The starting design was a 114-residue nanobody directed against an N-acetyltransferase from Butyricimonas. Every structure and binding effect described here was inferred by computation, and none was observed in an experiment.

Target sequence: MAYLYKVESIDDFEDYLKIKSDPTAIQWSGFATAPDPVKLKRHFQHLLDDCFPKGDVLVYLKDEQTGDLMGYDLMTKIDDETIESSGHSILSAHQGKGLGTILFSLLVPFARNLGYKKFTGWISENNIGSIKNVERNGFVKTSESRVVRLEAMDRVDVFYKYECIL

Starting nanobody: QVQLVESGGGLVQVGGSLRLSCVVSGSIDDLDHIGWYRQAPGKRREMVADIIGRGILIYAGSVKGRFTISRDNAKKTSYLQMNNVKPEDTGVYYCRLLDDADYWGQGTQVTVSS

Backbone model:
Amino acid sequence: MAYLYKVESIDDFEDYLKIKSDPTAIQWSGFATAPDPVKLKRHFQHLLDDCFPKGDVLVYLKDEQTGDLMGYDLMTKIDDETIESSGHSILSAHQGKGLGTILFSLLVPFARNLGYKKFTGWISENNIGSIKNVERNGFVKTSESRVVRLEAMDRVDVFYKYECIL
Amino acid sequence: QVQLVESGGGLVQVGGSLRLSCVVSGSIDDLDHIGWYRQAPGKRREMVADIIGRGILIYAGSVKGRFTISRDNAKKTSYLQMNNVKPEDTGVYYCRLLDDADYWGQGTQVTVSS
Repeated sequence: MAYLYKVESIDDFEDYLKIKSDPTAIQWSGFATAPDPVKLKRHFQHLLDDCFPKGDVLVYLKDEQTGDLMGYDLMTKIDDETIESSGHSILSAHQGKGLGTILFSLLVPFARNLGYKKFTGWISENNIGSIKNVERNGFVKTSESRVVRLEAMDRVDVFYKYECIL
Repeated sequence: QVQLVESGGGLVQVGGSLRLSCVVSGSIDDLDHIGWYRQAPGKRREMVADIIGRGILIYAGSVKGRFTISRDNAKKTSYLQMNNVKPEDTGVYYCRLLDDADYWGQGTQVTVSS
């Protein structure tokens, strides 16, 4: 059983560091190594002081029985009606357990309870698992796209915007 | 104190080119997460192009193949090369740096005329 933990204070930083130091996060961040903890803590303080008051929300996915940190989602307020999943992952140690679908099954009602009418996210056309996860939770593909170039690998990937009406 | 100043905006004809610059001043470590956003009248601000870390470039699908983002760390400057511009490219273009905090420039107006 999993639940969403809403991040509210600097005491939540150690979990943020675990997330950003996870191999999955490093691979997708474009950095060669884990982030500098001092710089990351300053960024976390900025989220608390400047971003959350503007309507952004950071949630951790936690195991209800063990309290283990399993994943996260950063939700960015786009406007009064729309909030967007700006970044999420399931920690590498917890992958392969269907937690991506569970995460979005919790995020959709969370976003609705905040009063938004639309919940959006960007998913690579090649990430079939994530596409299935959000489609099971009522998201539909839009025509809006982004082109992502991974220079180190000389690779290009296309992301589409998915949206869920709340 | 970190400050971002955009320049290079102006009037450009459909199909033309324009190069925007963003000069970053103040105490920063790097330009590892710097990008360009735009806002047309009556619309929300949207990402146009972004550089993350040392190897990820992100472009809005609407500007794919027409715009190129780059940066020069020695000059603390990011560039947005806009080629083959279209009327829908009209708007205010903002530079954004994500370092220890979110820093935004004041914006520079781009107007595409037929």

Residues are numbered sequentially along each chain, without an antibody scheme. The nanobody laid CDR2 alongside a target strand, with backbone hydrogen bonds from its Gly55, Leu57, Tyr59 and framework Gly61 to target Glu151, Arg149, Val147 and Ser145, respectively. Binder Asp32 and Arg54 met the target's Gly30–Phe31 loop, CDR3 leaned against the helix bearing target Arg42 and His46, and framework Arg44 formed a salt bridge with target Asp79. Each variant was built on the incumbent, the best design up to that point, and compared with it.

## Variant 1: Ile58Asn and Asp99Glu

My guess from the prediction is that Ile58Asn with Asp99Glu greatly weakened binding. CDR2 Ile58 had rested against target Arg146 and Val148, while CDR3 Asp99 paired with target Lys39. The variant could not be placed reliably. A polar amide may suit that greasy strand contact poorly, but the longer acid could also have contributed.

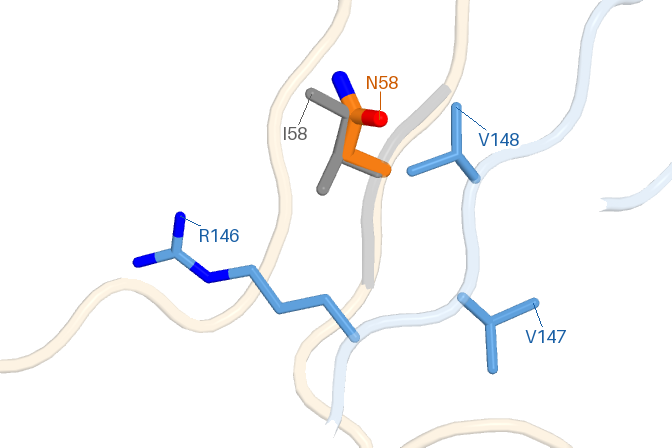
Ile58Asn overlaid on the earlier pose, with the old side chain gray, the new one orange, and target Arg146, Val147 and Val148 blue. In every panel, a dashed line is a polar contact in that particular model; the text goes by what most predictions agree on, which may be fewer bonds.

## Variant 2: Ile52Arg, Ile58Val and Asp100Glu

Relative to the incumbent, Ile52Arg, Ile58Val and Asp100Glu were predicted to weaken the association severely. CDR2 Ile52 had grazed target Ser29, and CDR3 Asp100 lay against target Arg42. No dependable pose emerged. Added bulk and charge at 52, or reduced packing at 58, are plausible causes that cannot be separated.

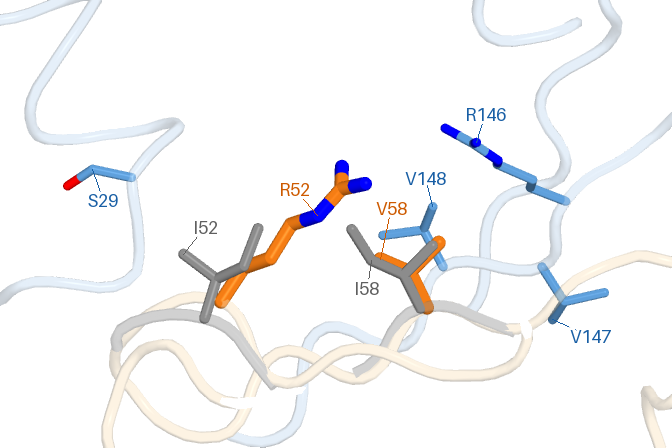
Ile58Val and Ile52Arg overlaid on the earlier pose, near target Ser29 and Arg146 to Val148.

## Variant 3: Ile56Lys

What was modeled here was Ile56Lys, and it appeared to impair binding badly. CDR2 Ile56 had sat against target Gly30 and Leu150, and with lysine the placement became uncertain. In this background, I infer, a flexible, charged side chain could not replace that compact hydrophobic contact.

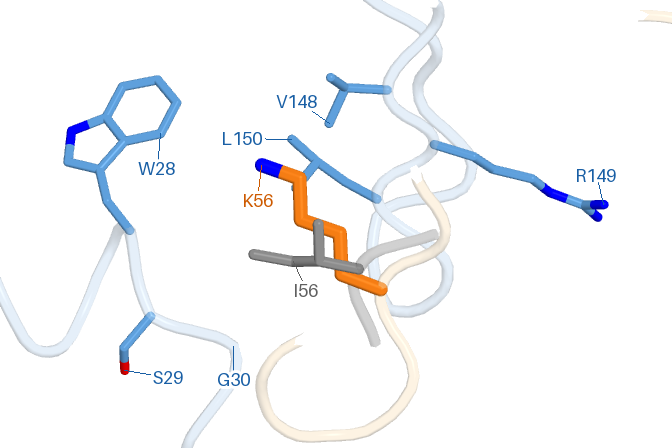
Ile56Lys overlaid on the earlier pose, among target Trp28 to Gly30 and Val148 to Leu150.

## Variant 4: Leu57Val

As for Leu57Val, the nanobody was predicted to bind far more loosely. CDR2 Leu57 had bonded to the backbone of target Arg149 and lain across Arg149 and Glu151, and the valine version found no convincing pose. Valine generally suits strands, so I suspect it simply lacked the reach to cover those long side chains.

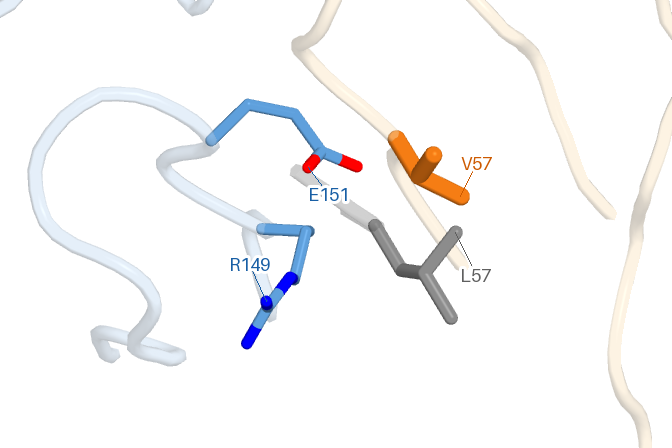
Leu57Val beside target Arg149 and Glu151.

## Variant 5: Leu98Ile

Swapping in Leu98Ile left an about equally good predicted binder. Both isomers only brushed target His43 from CDR3, so their branching probably mattered little. The starting design remained the incumbent.

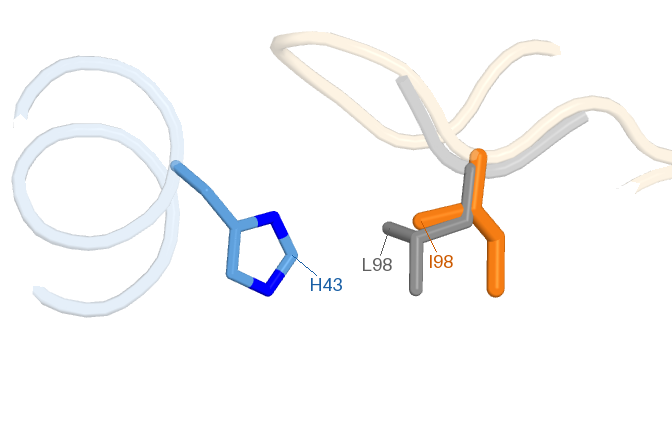
Leu98Ile beside target His43.

## Variant 6: Ile52Asn and Ile56Asp

My reading is that Ile52Asn with Ile56Asp sharply weakened predicted binding. Both replaced CDR2 isoleucines with polar groups, near target Ser29 and Leu150 respectively, and the complex was no longer well defined. Burying a short carboxylate against leucine would be costly, although neither edit was isolated.

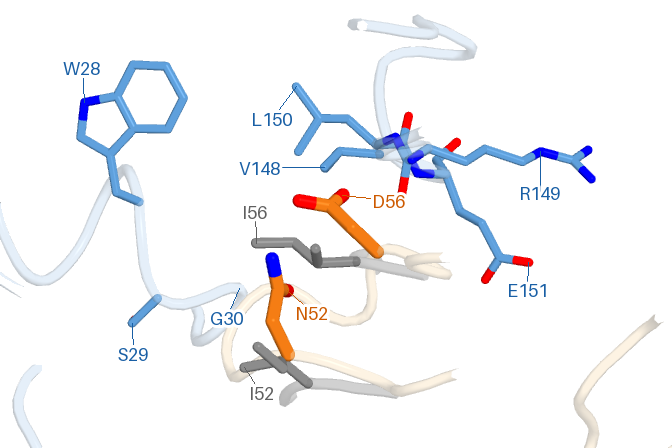
Ile56Asp and Ile52Asn overlaid on the earlier pose, near target Trp28 to Gly30 and Val148 to Glu151.

## Variant 7: His33Arg

Compared with the incumbent, His33Arg strengthened the predicted association. Neither residue at this CDR1 position held a steady target contact. Elsewhere, a close like-charge approach between binder Arg44 and target Lys161 disappeared, but the contacts do not really explain the gain. Arg33 was carried forward.

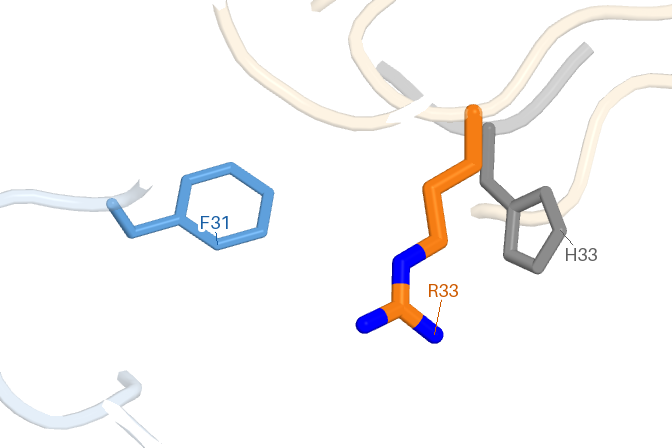
His33Arg near target Phe31.

## Variant 8: Asp32Val, Ile56Trp and Tyr59Trp

Modeled together, Asp32Val, Ile56Trp and Tyr59Trp appeared to impair binding greatly. Where Ile56 now touched only target Leu150, tryptophan also reached Trp28, Ser29, Gly30 and Val148. Trp59 kept the backbone bond to target Val147 and added packing against Val147 and Arg149. However, Val32 lost the aspartate's contact with target Phe31, and binder Asp102 lost its hydrogen bond to target His46. The bulkier CDR2 may have unsettled the other loops, or Asp32 may itself have been needed.

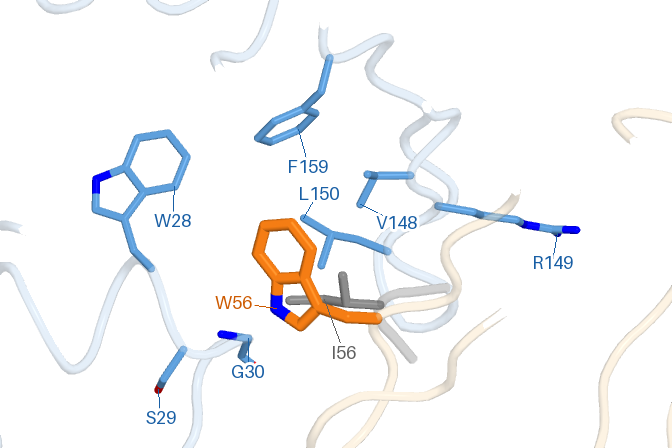
Ile56Trp among target Trp28 to Gly30, Val148 to Leu150 and Phe159.

## Variant 9: Ile56Lys and Asp100Glu

With Ile56Lys and Asp100Glu, the nanobody was expected to bind much more loosely. The original residues had met target Leu150 and Arg42, respectively, and the variant had no trustworthy placement. Lysine alone had done the same to the starting design, so this says little about glutamate.

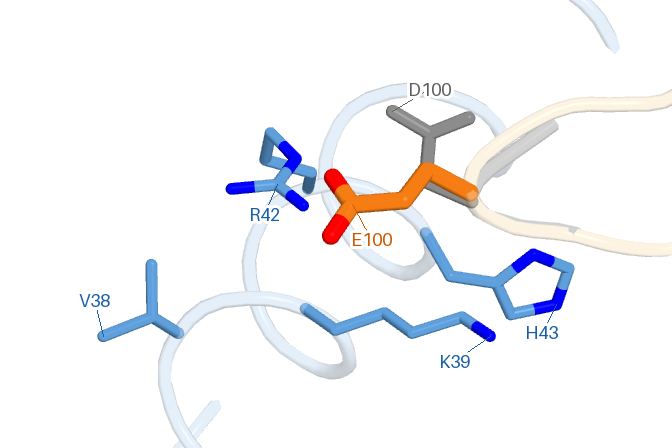
Asp100Glu overlaid on the earlier pose, near target Val38, Lys39, Arg42 and His43.

## Variant 10: Gly53Asp, Leu57Val and Ala101Pro

Introducing Gly53Asp, Leu57Val and Ala101Pro left a far weaker predicted binder. CDR2 Gly53 had skimmed target Ser29 and Phe31, and CDR3 Ala101 rested on target His46. The pose became indeterminate. Aspartate might crowd the target loop and proline might constrain CDR3, but Val57 could have been enough on its own.

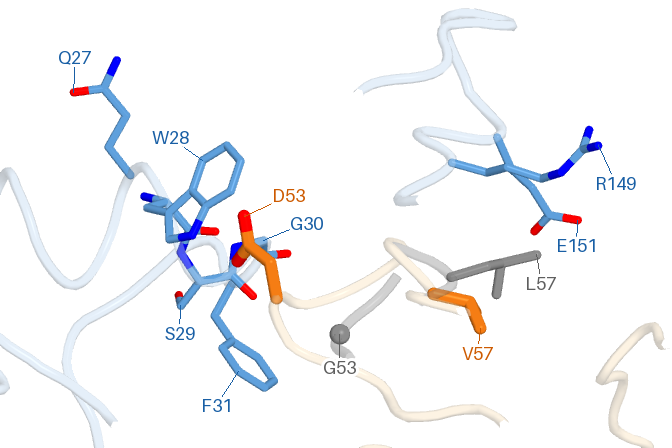
Gly53Asp and Leu57Val overlaid on the earlier pose, near target Gln27 to Phe31, Arg149 and Glu151.

## Variant 11: Gly55Glu and Leu98Ser

I would expect from the model that Gly55Glu with Leu98Ser weakened binding drastically. Gly55 had bonded to the backbone of target Glu151, and Leu98 by now pressed against target His43. The variant did not settle into a credible pose. The CDR2 turn may need glycine's flexibility and small size, while serine would offer the histidine less surface.

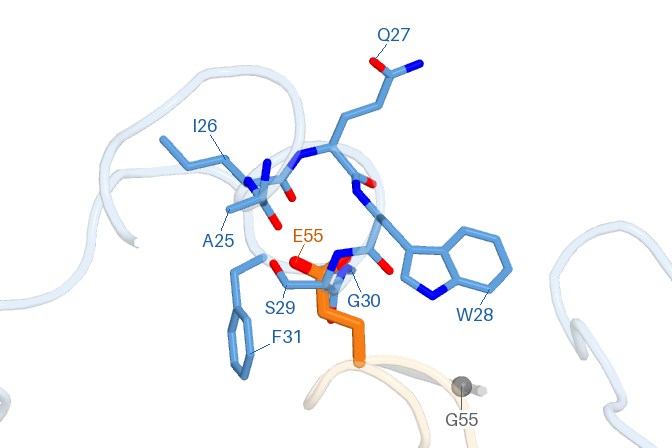
Gly55Glu overlaid on the earlier pose, near target Ala25 to Phe31.

## Variant 12: Ile52Leu and Ala101Asn

Against the incumbent, Ile52Leu with Ala101Asn greatly weakened the computed association. The light touch on target Ser29 and the alanine's contact with target His46 gave way to an unreliable placement. Altered branching at 52 or a larger polar group at 101 could be responsible; the contacts do not say.

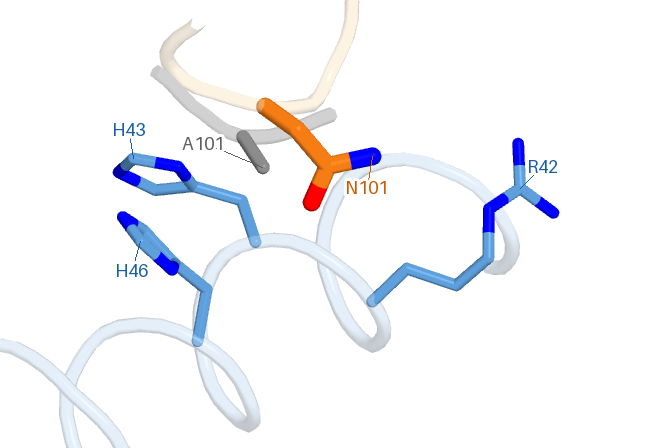
Ala101Asn overlaid on the earlier pose, near target Arg42, His43 and His46.

## Variant 13: Leu57Trp and Tyr59Trp

The next model carried Leu57Trp and Tyr59Trp, and they appeared to enhance binding. Both kept their backbone bonds to the target strand. Trp57 covered target Arg149 and Glu151 as leucine had, and Trp59 added side-chain contact with target Val147. Broad indole rings plausibly suit this surface, lying over valine and the aliphatic stems of charged residues.

Binder Arg33 also came against target Phe31, and binder Gly55 gained a backbone bond to target Gly30. Binder Arg44 again approached target Lys161, so that repulsion was evidently tolerable. Both tryptophans were carried forward, with the credit shared.

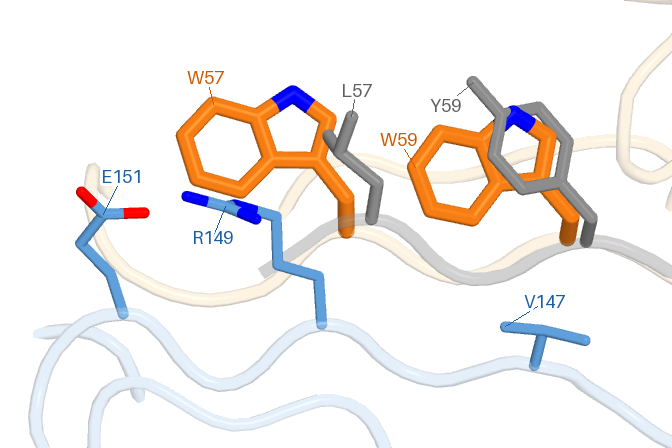
Leu57Trp and Tyr59Trp over target Val147, Arg149 and Glu151.

## Variant 14: Ile34Val, Ile56Lys and Asp102Thr

With Ile34Val, Ile56Lys and Asp102Thr, the nanobody was predicted to bind more tightly. Lys56 kept the isoleucine's contacts with target Gly30 and Leu150, added Val148, and hydrogen-bonded to the backbone of target Trp28. CDR1 position 34 made no steady contact before or after. In CDR3, Thr102 only grazed target His46, giving up the aspartate's hydrogen bond, and binder Asp29 lost contact with target Lys39.

Lys56 had featured in two large predicted losses, so context apparently mattered. Perhaps the flanking tryptophans steadied CDR2 enough for lysine's stem to pack while its amine found a partner, though the companion edits may have contributed. All three were carried forward.

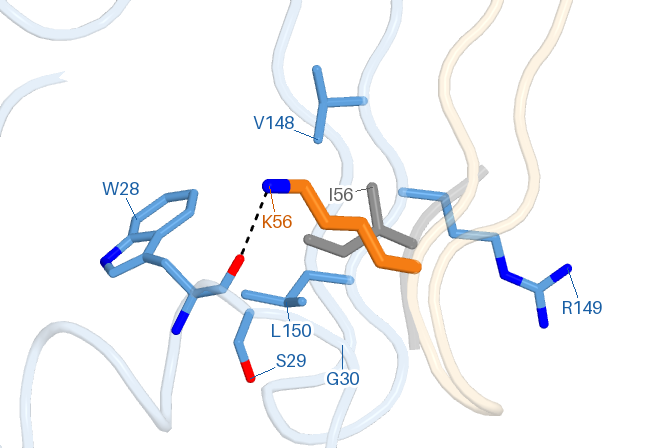
Ile56Lys among target Trp28 to Gly30 and Val148 to Leu150.

## Variant 15: Arg33Tyr, Ile52Leu and Ala101Tyr

Swapping in Arg33Tyr, Ile52Leu and Ala101Tyr gave a much weaker predicted binder. The tyrosines retained their predecessors' contacts with target Phe31 and His46, respectively. However, Ile52 had come to rest on Phe31, whereas Leu52 merely brushed target Gly30, and binder Asp32 also lost Phe31. I suspect the fit around that ring was disturbed.

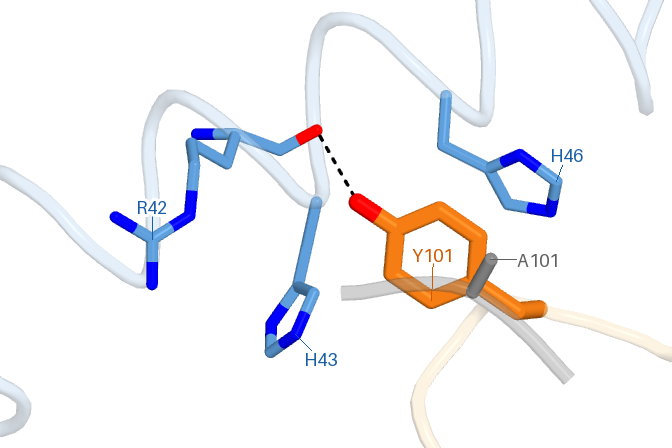
Ala101Tyr near target Arg42, His43 and His46.

## Variant 16: Ile58Val and Trp59Tyr

My guess from the model is that Ile58Val with Trp59Tyr weakened binding. Val58 still met target Arg146 and Val148. Tyr59 kept the backbone bond to target Val147 but lost the side-chain packing, and binder Arg33 slipped off target Phe31. Smaller side chains presumably covered the strand less well.

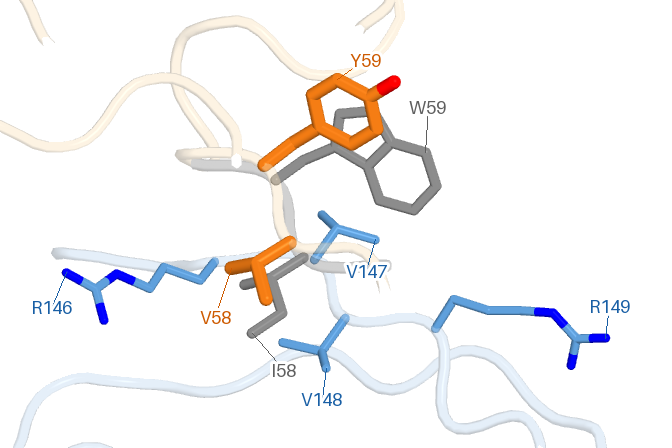
Trp59Tyr and Ile58Val along target Arg146 to Arg149.

## Variant 17: Asp32Val, Ile52Ser and Trp57Tyr

Relative to the incumbent, Asp32Val, Ile52Ser and Trp57Tyr severely weakened the predicted association. Two edits replaced partners of target Phe31, and the third shrank the ring over target Arg149 and Glu151. No reliable pose remained, possibly because both patches were disturbed at once.

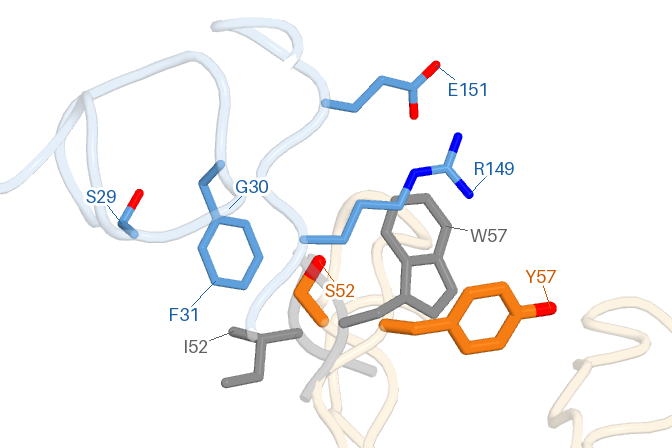
Trp57Tyr and Ile52Ser overlaid on the earlier pose, near target Ser29 to Phe31, Arg149 and Glu151.

## Variant 18: Ile58Leu and Trp59Glu

Modeled as a pair, Ile58Leu and Trp59Glu appeared to impair binding heavily. The original residues had covered target Arg146, Val147 and Val148, and the variant could not be positioned with any certainty. Glutamate seems a poor cover for valine, and leucine lacks isoleucine's strand-favoring branch.

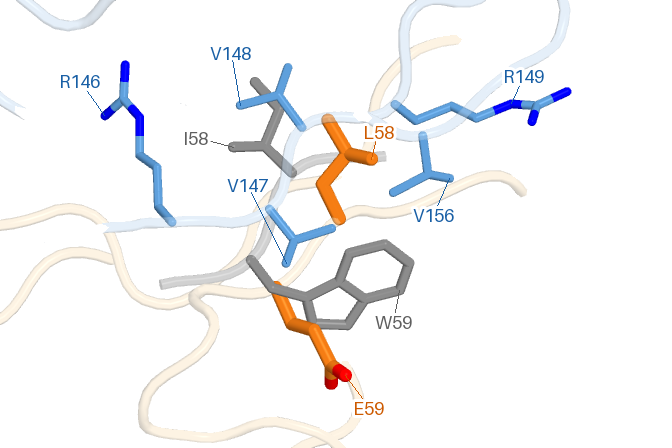
Trp59Glu and Ile58Leu near target Arg146 to Arg149 and Val156.

## The resulting design

The best design overall was variant 14, carrying His33Arg, Ile34Val, Ile56Lys, Leu57Trp, Tyr59Trp and Asp102Thr. It was predicted to bind far better than the start, with a confidently modeled interface.

Final nanobody: QVQLVESGGGLVQVGGSLRLSCVVSGSIDDLDRVGWYRQAPGKRREMVADIIGRGKWIWAGSVKGRFTISRDNAKKTSYLQMNNVKPEDTGVYYCRLLDDATYWGQGTQVTVSS

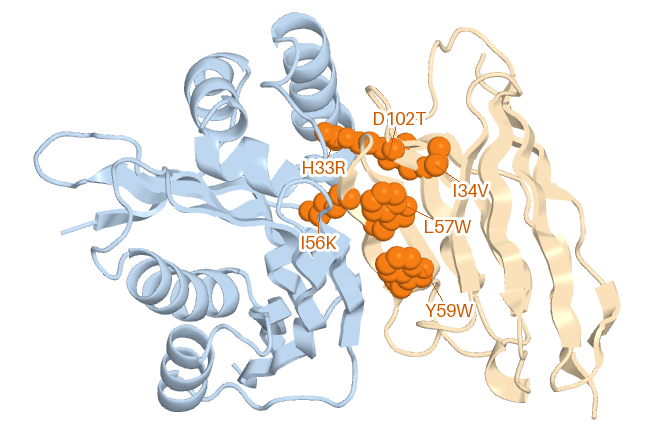
The whole final complex, with the target pale blue, the binder pale orange and the side chains that differ from the start as orange spheres.

## What this target wants

The predictions favored a CDR2 paired backbone to backbone with target Ser145 to Glu151 and well covered by side chains: tryptophans at binder 57 and 59, with isoleucine at 58. Lysine at 56 could reach the backbone of target Trp28, but was favored only alongside those tryptophans, Val34 and Thr102. Around target Gly30 and Phe31, the preferred binder residues were Asp32, Arg33 and Ile52, with glycines at 53 and 55.

Binder Arg44 kept its salt bridge with target Asp79, and Asp100 and Ala101 stayed against the target helix. Position 98 accepted either leucine or isoleucine, and the hydrogen bond from 102 appeared dispensable.

The predictions argued most directly against valine at 57, and against lysine at 56 without its supporting changes. Polar residues at 58, acids at 53, 55, 56 or 59, and replacements at 32, 52, 100 or 101 also fared badly, but only ever in combination, so those warnings are less certain.